A minibinder against phosphocarrier protein HPr

The target was phosphocarrier protein HPr from Cytobacillus praedii.

Target sequence: MVEKDYRVIDSAGIHARPASLLVQVANQYNCDLDIMFNNRKANLKSIIGVMSLSIPLNSVIKISATGSDEKEAINALSDVILQQELGV

Starting binder sequence: SSEEELKALIRQMLEKIKESGNEEAKDLFAAMVNSVLEDSGGESIEEIIRFIKQLFRQVMAELANN

Co-folded model of the target and the binder:
């Protein structure tokens, strides 16, 4: 299992556009992927789950990956988060 | 017009999600569409339609039961 924390810096939080991209990338990997916010957990491969978390600006989130491609998945998701200026 | 086409498309998508019986998914899709429309200052209507279609595909894939 690999985990990484981010602080959300996008003024709209994790809204529809970045959420859709994160889910799209997450679905390219075989491992289990979760996103956690405020003791709530969602499947990162589920757009419904991610949007249900209603993640706002300045949130601390944790992304966890468990499986054969867990490192590759975390690296790809980290690249998206940084490139889209979602978090640090 | 492209604007009228977009509105008709959104109504069709919402109706299809409603037919699934999942009211949470319908409400979330509506909220996502509104967020995209509010955030679309520089995009063409065609770009907005492409993104909303992508959101719809993602929602429908989760609602699908194979």

All structures and outcomes described here were computed, and none was checked by experiment.

1. The first candidate, p.Glu24Ser + p.Glu43Leu + p.Phe51Gly + p.Leu55Phe, was far inferior by the score to the starting binder. Originally, binder Glu24 hydrogen-bonded to target Ser52, and binder Glu43, in a loop, formed a salt bridge with target Arg17. On binder helix 3, Phe51 lay against target Ala16, Arg17 and Ser20, while Leu55 only grazed that patch. The candidate could not be placed reliably on the target, so the loss could not be traced to any one mutation.

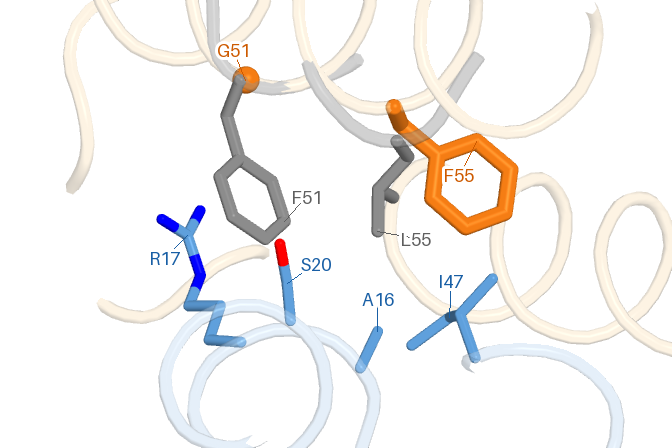
Mutations p.Phe51Gly + p.Leu55Phe laid onto the earlier pose, with old side chains in gray, new ones in orange and target Ala16, Arg17, Ser20 and Ile47 in blue. Here and below, any dashes link polar atoms that lie close in one sampled model; the text goes by what most predictions agree on, which may be fewer bonds.

2. With p.Ser40Ala + p.Glu62Ile, the modelled interface deteriorated sharply, and no dependable pose emerged. Binder Ser40, in a loop, had hardly reached target Arg17. Glu62 on binder helix 3, however, had hydrogen-bonded to target Ser46 and to the backbone of target Ile47 and Ile48. An isoleucine side chain cannot accept hydrogen bonds, making that mutation the likelier cause.

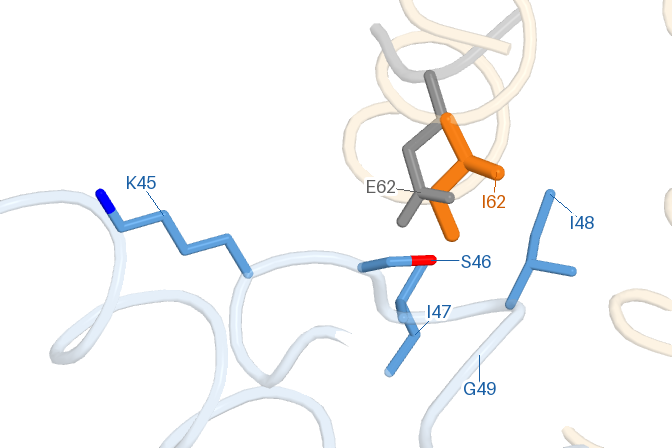
Mutation p.Glu62Ile laid onto the earlier pose, beside target Ser46, Ile47 and Ile48.

3. The combination p.Ala25Glu + p.Leu55Ile + p.Gln58Leu + p.Glu62Arg was predicted to be severely damaging, again without a trustworthy pose. Binder Ala25 and Leu55 had made only marginal contact, whereas binder Gln58 had hydrogen-bonded to target Ser20 and rested against target Ile47. Arginine at binder position 62 replaced a hydrogen-bond acceptor with a donor, plausibly a poor partner for backbone NH groups, though its effect was not isolated.

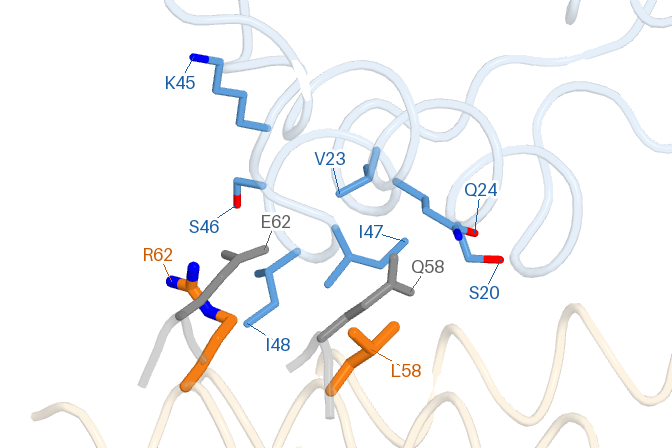
Mutations p.Glu62Arg + p.Gln58Leu, with target Ser20, Ser46, Ile47 and Ile48.

4. On its own, p.Leu28Val was superior by the score and became the running best. This position on binder helix 2 met target Ile48 and Met51 both before and after, and binder Glu24 gained contact with target Ile48. The shorter side chain may have let the helix settle more closely against this hydrophobic patch.

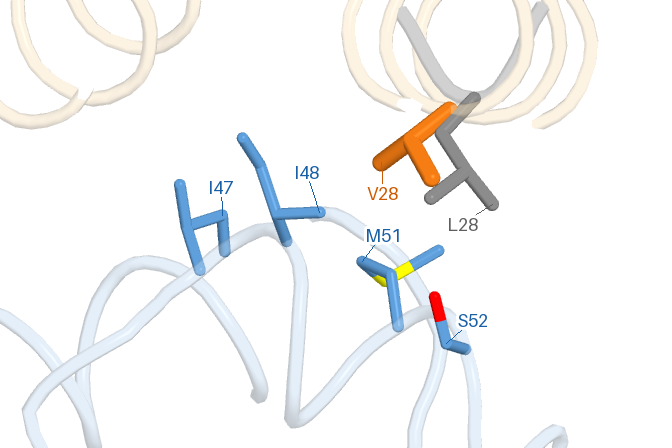
Mutation p.Leu28Val, facing target Ile47, Ile48, Met51 and Ser52.

5. After p.Gly41Ala + p.Phe51Asp, the modelled interface improved, and both mutations were carried forward. Binder loop position 41 had no lasting target contact in either form. Binder Asp51 exchanged the aromatic ring's packing against target Arg17 and Ser20 for a salt bridge with Arg17. Binder Ser35 also gained a hydrogen bond to the backbone of target Ala16, and binder Val36 came against target Arg17. Charge pairing seemed the likeliest benefit, although a stiffer loop could have contributed.

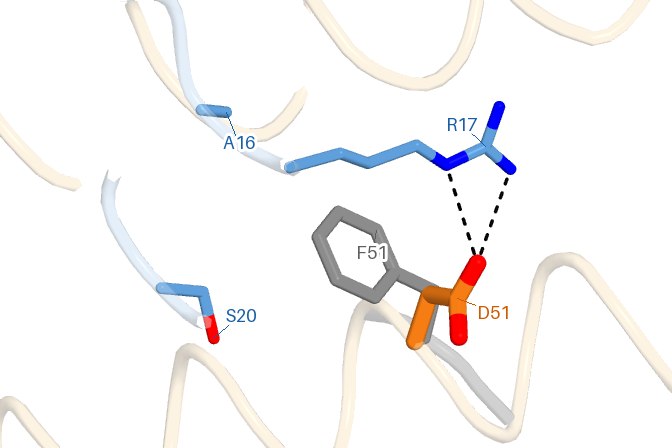
Mutation p.Phe51Asp, with target Ala16, Arg17 and Ser20.

6. The candidate p.Met32Ala + p.Gln58Leu was far inferior by the score. Met32 on binder helix 2 had spanned target Ala16, Ile47 and Met51, a nonpolar surface that alanine scarcely reached. Binder Leu58 touched target Ser20, Val23, Gln24 and Ile47 but lacked glutamine's hydrogen bonds. Either loss could have mattered, and a new contact between binder Ala25 and target Ile48 evidently did not compensate.

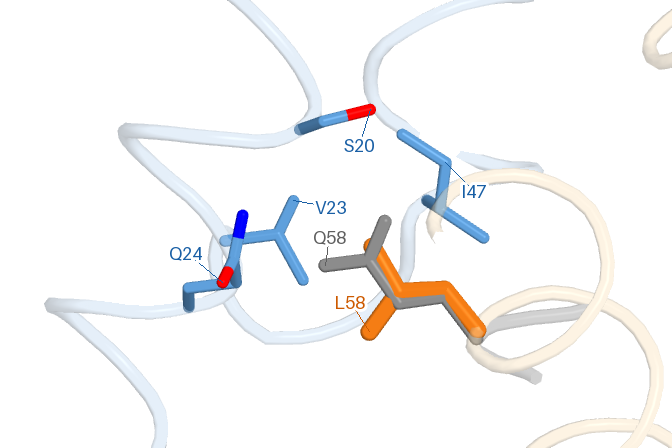
Mutation p.Gln58Leu, among target Ser20, Val23, Gln24 and Ile47.

7. Together, p.Val28Ile + p.Asp39Thr + p.Ser40His + p.Leu55Tyr were predicted to be tolerated, but gave no clear gain and were not kept. Binder Ile28 retained valine's partners. Binder Thr39 merely leaned on target His15, giving up hydrogen bonds to target His15 and Arg17, and binder Val36 lost its contact with that arginine. In return, binder His40 hydrogen-bonded to target Arg17, while binder Tyr55 bonded to the arginine's backbone and covered target Ala16 and Ser20. Gains and losses may have cancelled.

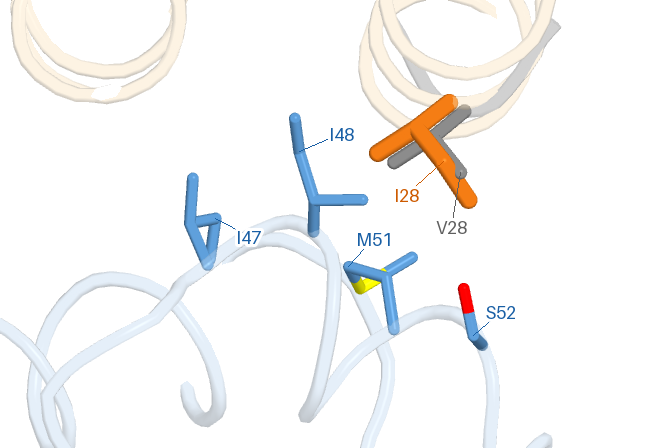
Mutation p.Val28Ile, facing target Ile47, Ile48, Met51 and Ser52.

8. The single mutation p.Glu24Asp was predicted to be damaging. Glu24 on binder helix 2 had lain along target Ile48 and hydrogen-bonded to target Ser52, while aspartate held neither contact. Binder Leu55 did pick up contact with target Ala16. Since the charge was unchanged, glutamate's extra reach was probably what counted.

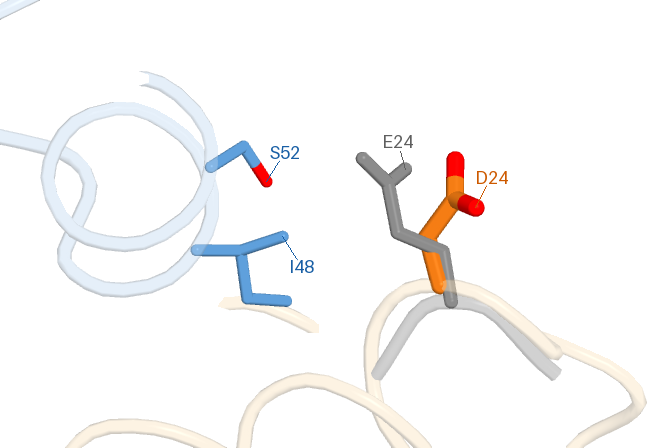
Mutation p.Glu24Asp, with target Ile48 and Ser52.

9. With p.Gln58Arg, the modelled interface deteriorated greatly. Arginine still hydrogen-bonded to target Ser20 and touched target Ile47, but lost the bond to the serine's backbone. Elsewhere, binder Glu62 lost its bond to the backbone of target Ile48 and binder Val36 left target Arg17, although binder Val28 gained contact with target Ser52. The longer, charged side chain seemed to disturb the fit well beyond its own site.

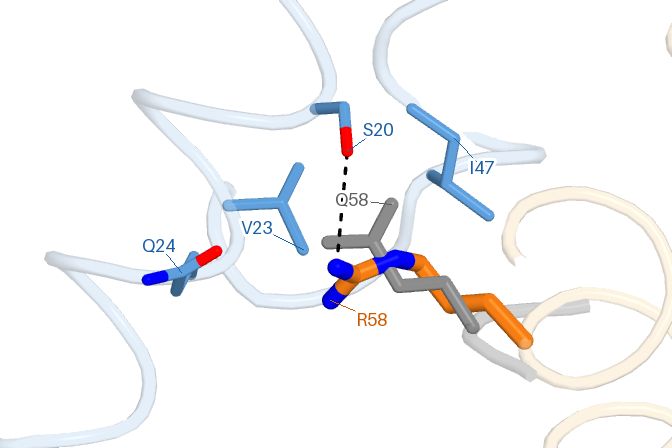
Mutation p.Gln58Arg, among target Ser20, Val23, Gln24 and Ile47.

10. The pair p.Ser35Asp + p.Gln58Leu was inferior by the score. Asp35 on binder helix 2 preserved the hydrogen bond to the backbone of target Ala16 and added packing there. Binder Leu58 sat against target Ser20, Gln24 and Ile47 without hydrogen bonding, which looked the more probable source of the decline.

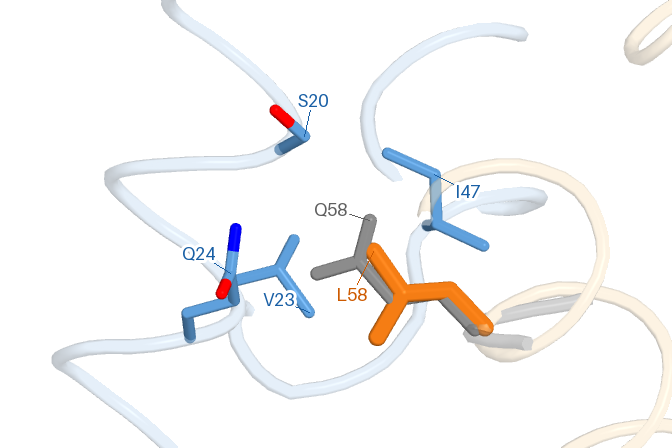
Mutation p.Gln58Leu, near target Ser20, Val23, Gln24 and Ile47.

11. Introducing p.Asp51Tyr was predicted to be damaging. Tyrosine rested against target Arg17 in place of the salt bridge, and binder Val36 lost contact with the same arginine. This single mutation supported the reading of candidate 5, that a carboxylate suited this spot better than an aromatic ring.

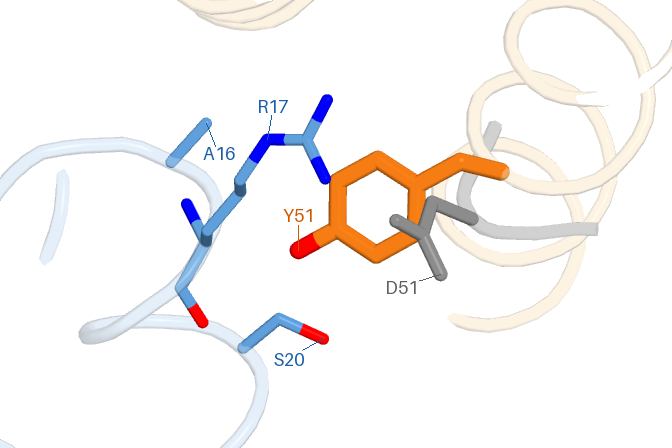
Mutation p.Asp51Tyr, with target Ala16, Arg17 and Ser20.

12. Under p.Asn34Arg + p.Gln58Leu, the modelled interface deteriorated. Position 34 on binder helix 2 had no persistent target contact with either side chain. Binder Leu58 again gave up the hydrogen bonds to target Ser20, while binder Ala25 gained contact with target Ile48. The missing bonds offered the simplest explanation, though an indirect effect of the arginine remained possible.

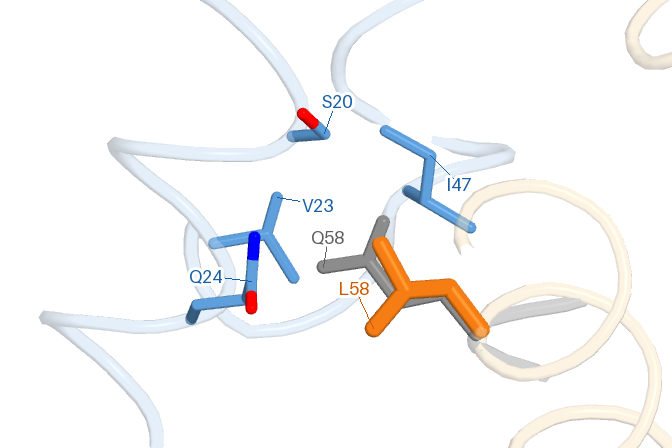
Mutation p.Gln58Leu, beside target Ser20, Val23, Gln24 and Ile47.

13. The set p.Ala31Lys + p.Ser35Glu + p.Asp39Glu + p.Gln54Leu was predicted to be advantageous, and all four entered the running best. On binder helix 2, Lys31 reached target Met51, which alanine had not. Binder Glu35 kept the bond to the backbone of target Ala16 and lay against target His15 and Ala16. Binder Glu39 retained the hydrogen bond to target His15, though the backbone bond to target Arg17 disappeared. Binder position 54 stayed peripheral. Longer side chains probably extended the surface covered by helix 2, but no single mutation could be credited.

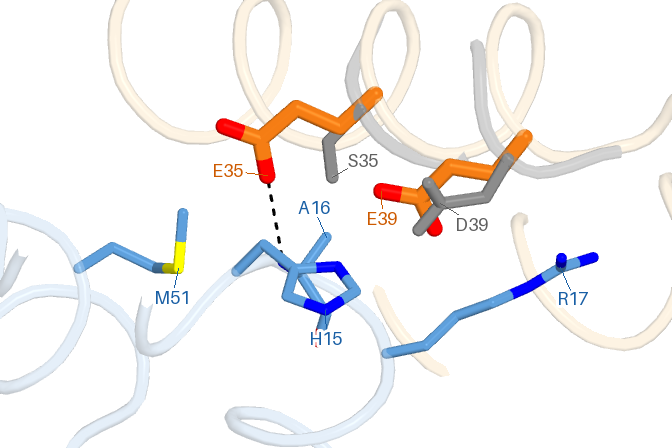
Mutations p.Ser35Glu + p.Asp39Glu, with target His15, Ala16, Arg17 and Met51.

14. The candidate p.Glu39Asp + p.Val59Ala proved far inferior by the score. Binder Asp39 bonded through its backbone to target Arg17 but no longer to target His15. On binder helix 3, Ala59 lost valine's faint contact with target Ile48. Aspartate had reached the histidine in an earlier running best, so any need for glutamate may have depended on the new neighbours. Alanine might also have loosened the binder's own packing.

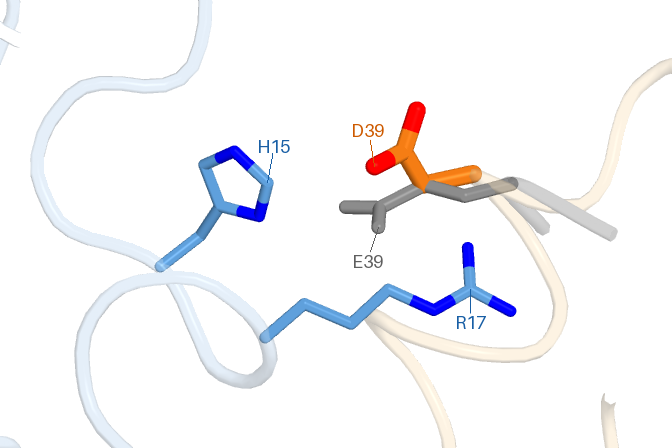
Mutation p.Glu39Asp, with target His15 and Arg17.

15. With p.Glu47Ala + p.Gln58Leu, the result was about level by the score, and the running best was retained. Binder position 47 made no stable target contact before or after. Binder Leu58 lost the hydrogen bonds as before and touched target Ser20, Val23 and Ile47, while binder Leu54 now settled against target Gln24. The neighbouring leucines may have compensated through packing, or the alanine may have helped indirectly. The cost of losing Gln58 thus appeared to depend on context.

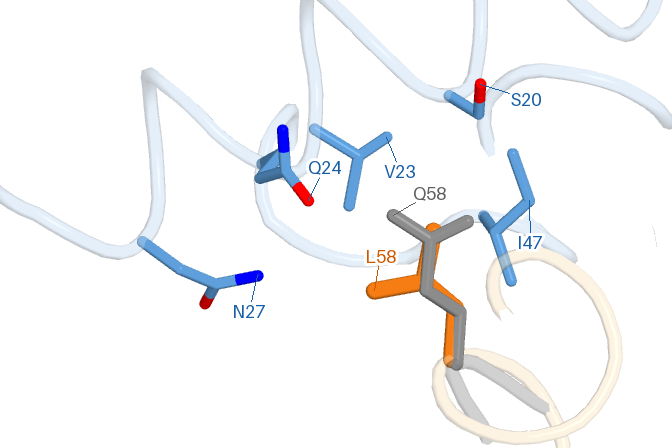
Mutation p.Gln58Leu, with target Ser20, Val23, Gln24, Asn27 and Ile47.

16. The pair p.Val36Ile + p.Val59Ile was predicted to be damaging. Binder Ile36 added target Ala16 to its contact with target Arg17, and binder Ile59 pressed against target Ile47 and Ile48, which valine had only brushed. These added contacts did not explain the decline, although crowding was one possibility.

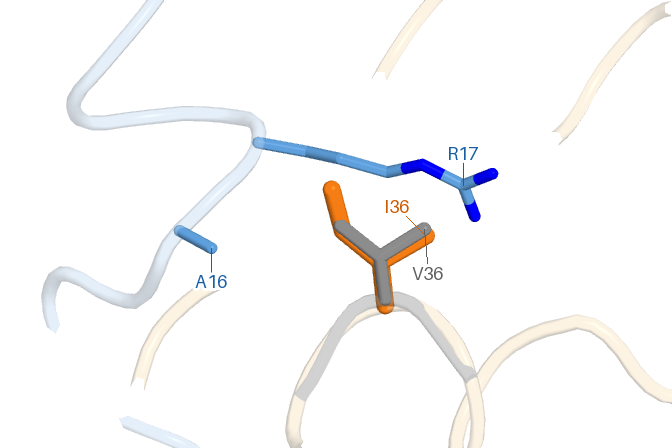
Mutation p.Val36Ile, with target Ala16 and Arg17.

17. The mutation p.Ala61Asn was predicted to be tolerated, with essentially no change, and was not carried forward. Neither side chain at this position on binder helix 3 engaged the target steadily, consistent with the neutral result.

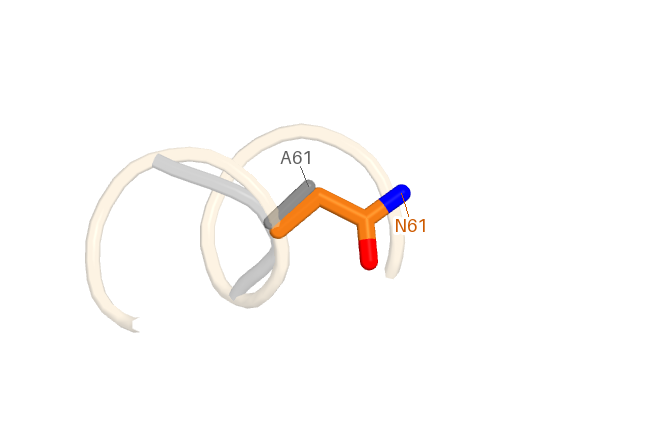
Mutation p.Ala61Asn, with no target residue near enough to be drawn.

The overall best was candidate 13, far superior by the score to the starting binder and with a confidently predicted interface. It carried p.Leu28Val + p.Ala31Lys + p.Ser35Glu + p.Asp39Glu + p.Gly41Ala + p.Phe51Asp + p.Gln54Leu.

Final binder sequence: SSEEELKALIRQMLEKIKESGNEEAKDVFAKMVNEVLEESAGESIEEIIRDIKLLFRQVMAELANN

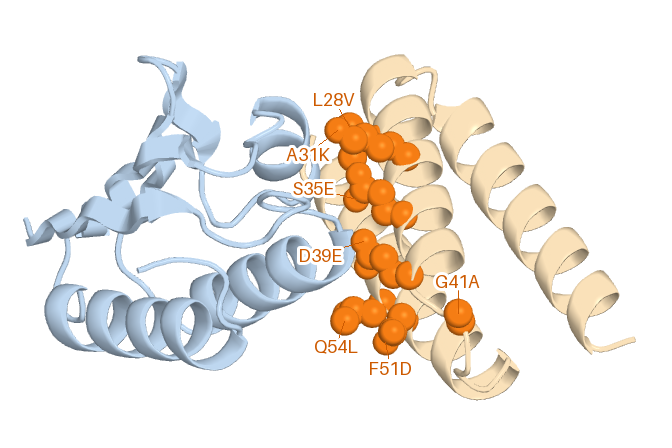
The final complex, with the target in pale blue, the binder in pale orange and side chains that differ from the start as orange spheres.

The predictions favored a hydrophobic centre bordered by polar, mostly acidic side chains. At the centre, binder Val28 and Met32 covered the patch formed by target Ala16, Ile47, Ile48 and Met51, with binder Lys31 also touching that methionine. Valine was preferred to leucine at position 28, and isoleucine was tolerated in combination. Around target Arg17, the favored arrangement had salt bridges from binder Glu43 and Asp51 and packing from binder Val36. Binder Glu35 and Glu39 engaged target Ala16 and His15, and binder Glu24 had the length to reach target Ser52. On binder helix 3, Gln58 supplied an amide for target Ser20, and Glu62 a carboxylate for target Ser46 and the adjoining backbone.

Single mutations in the binder argued against aspartate at 24, tyrosine at 51 and especially arginine at 58. With less certainty, because other mutations accompanied them, the predictions also disfavored replacing Glu62, truncating Met32, shortening Glu39 together with Val59, and enlarging Val36 together with Val59. Candidates with leucine at 58 were at best neutral, so the predictions favored keeping hydrogen bonds there over adding hydrophobic contact.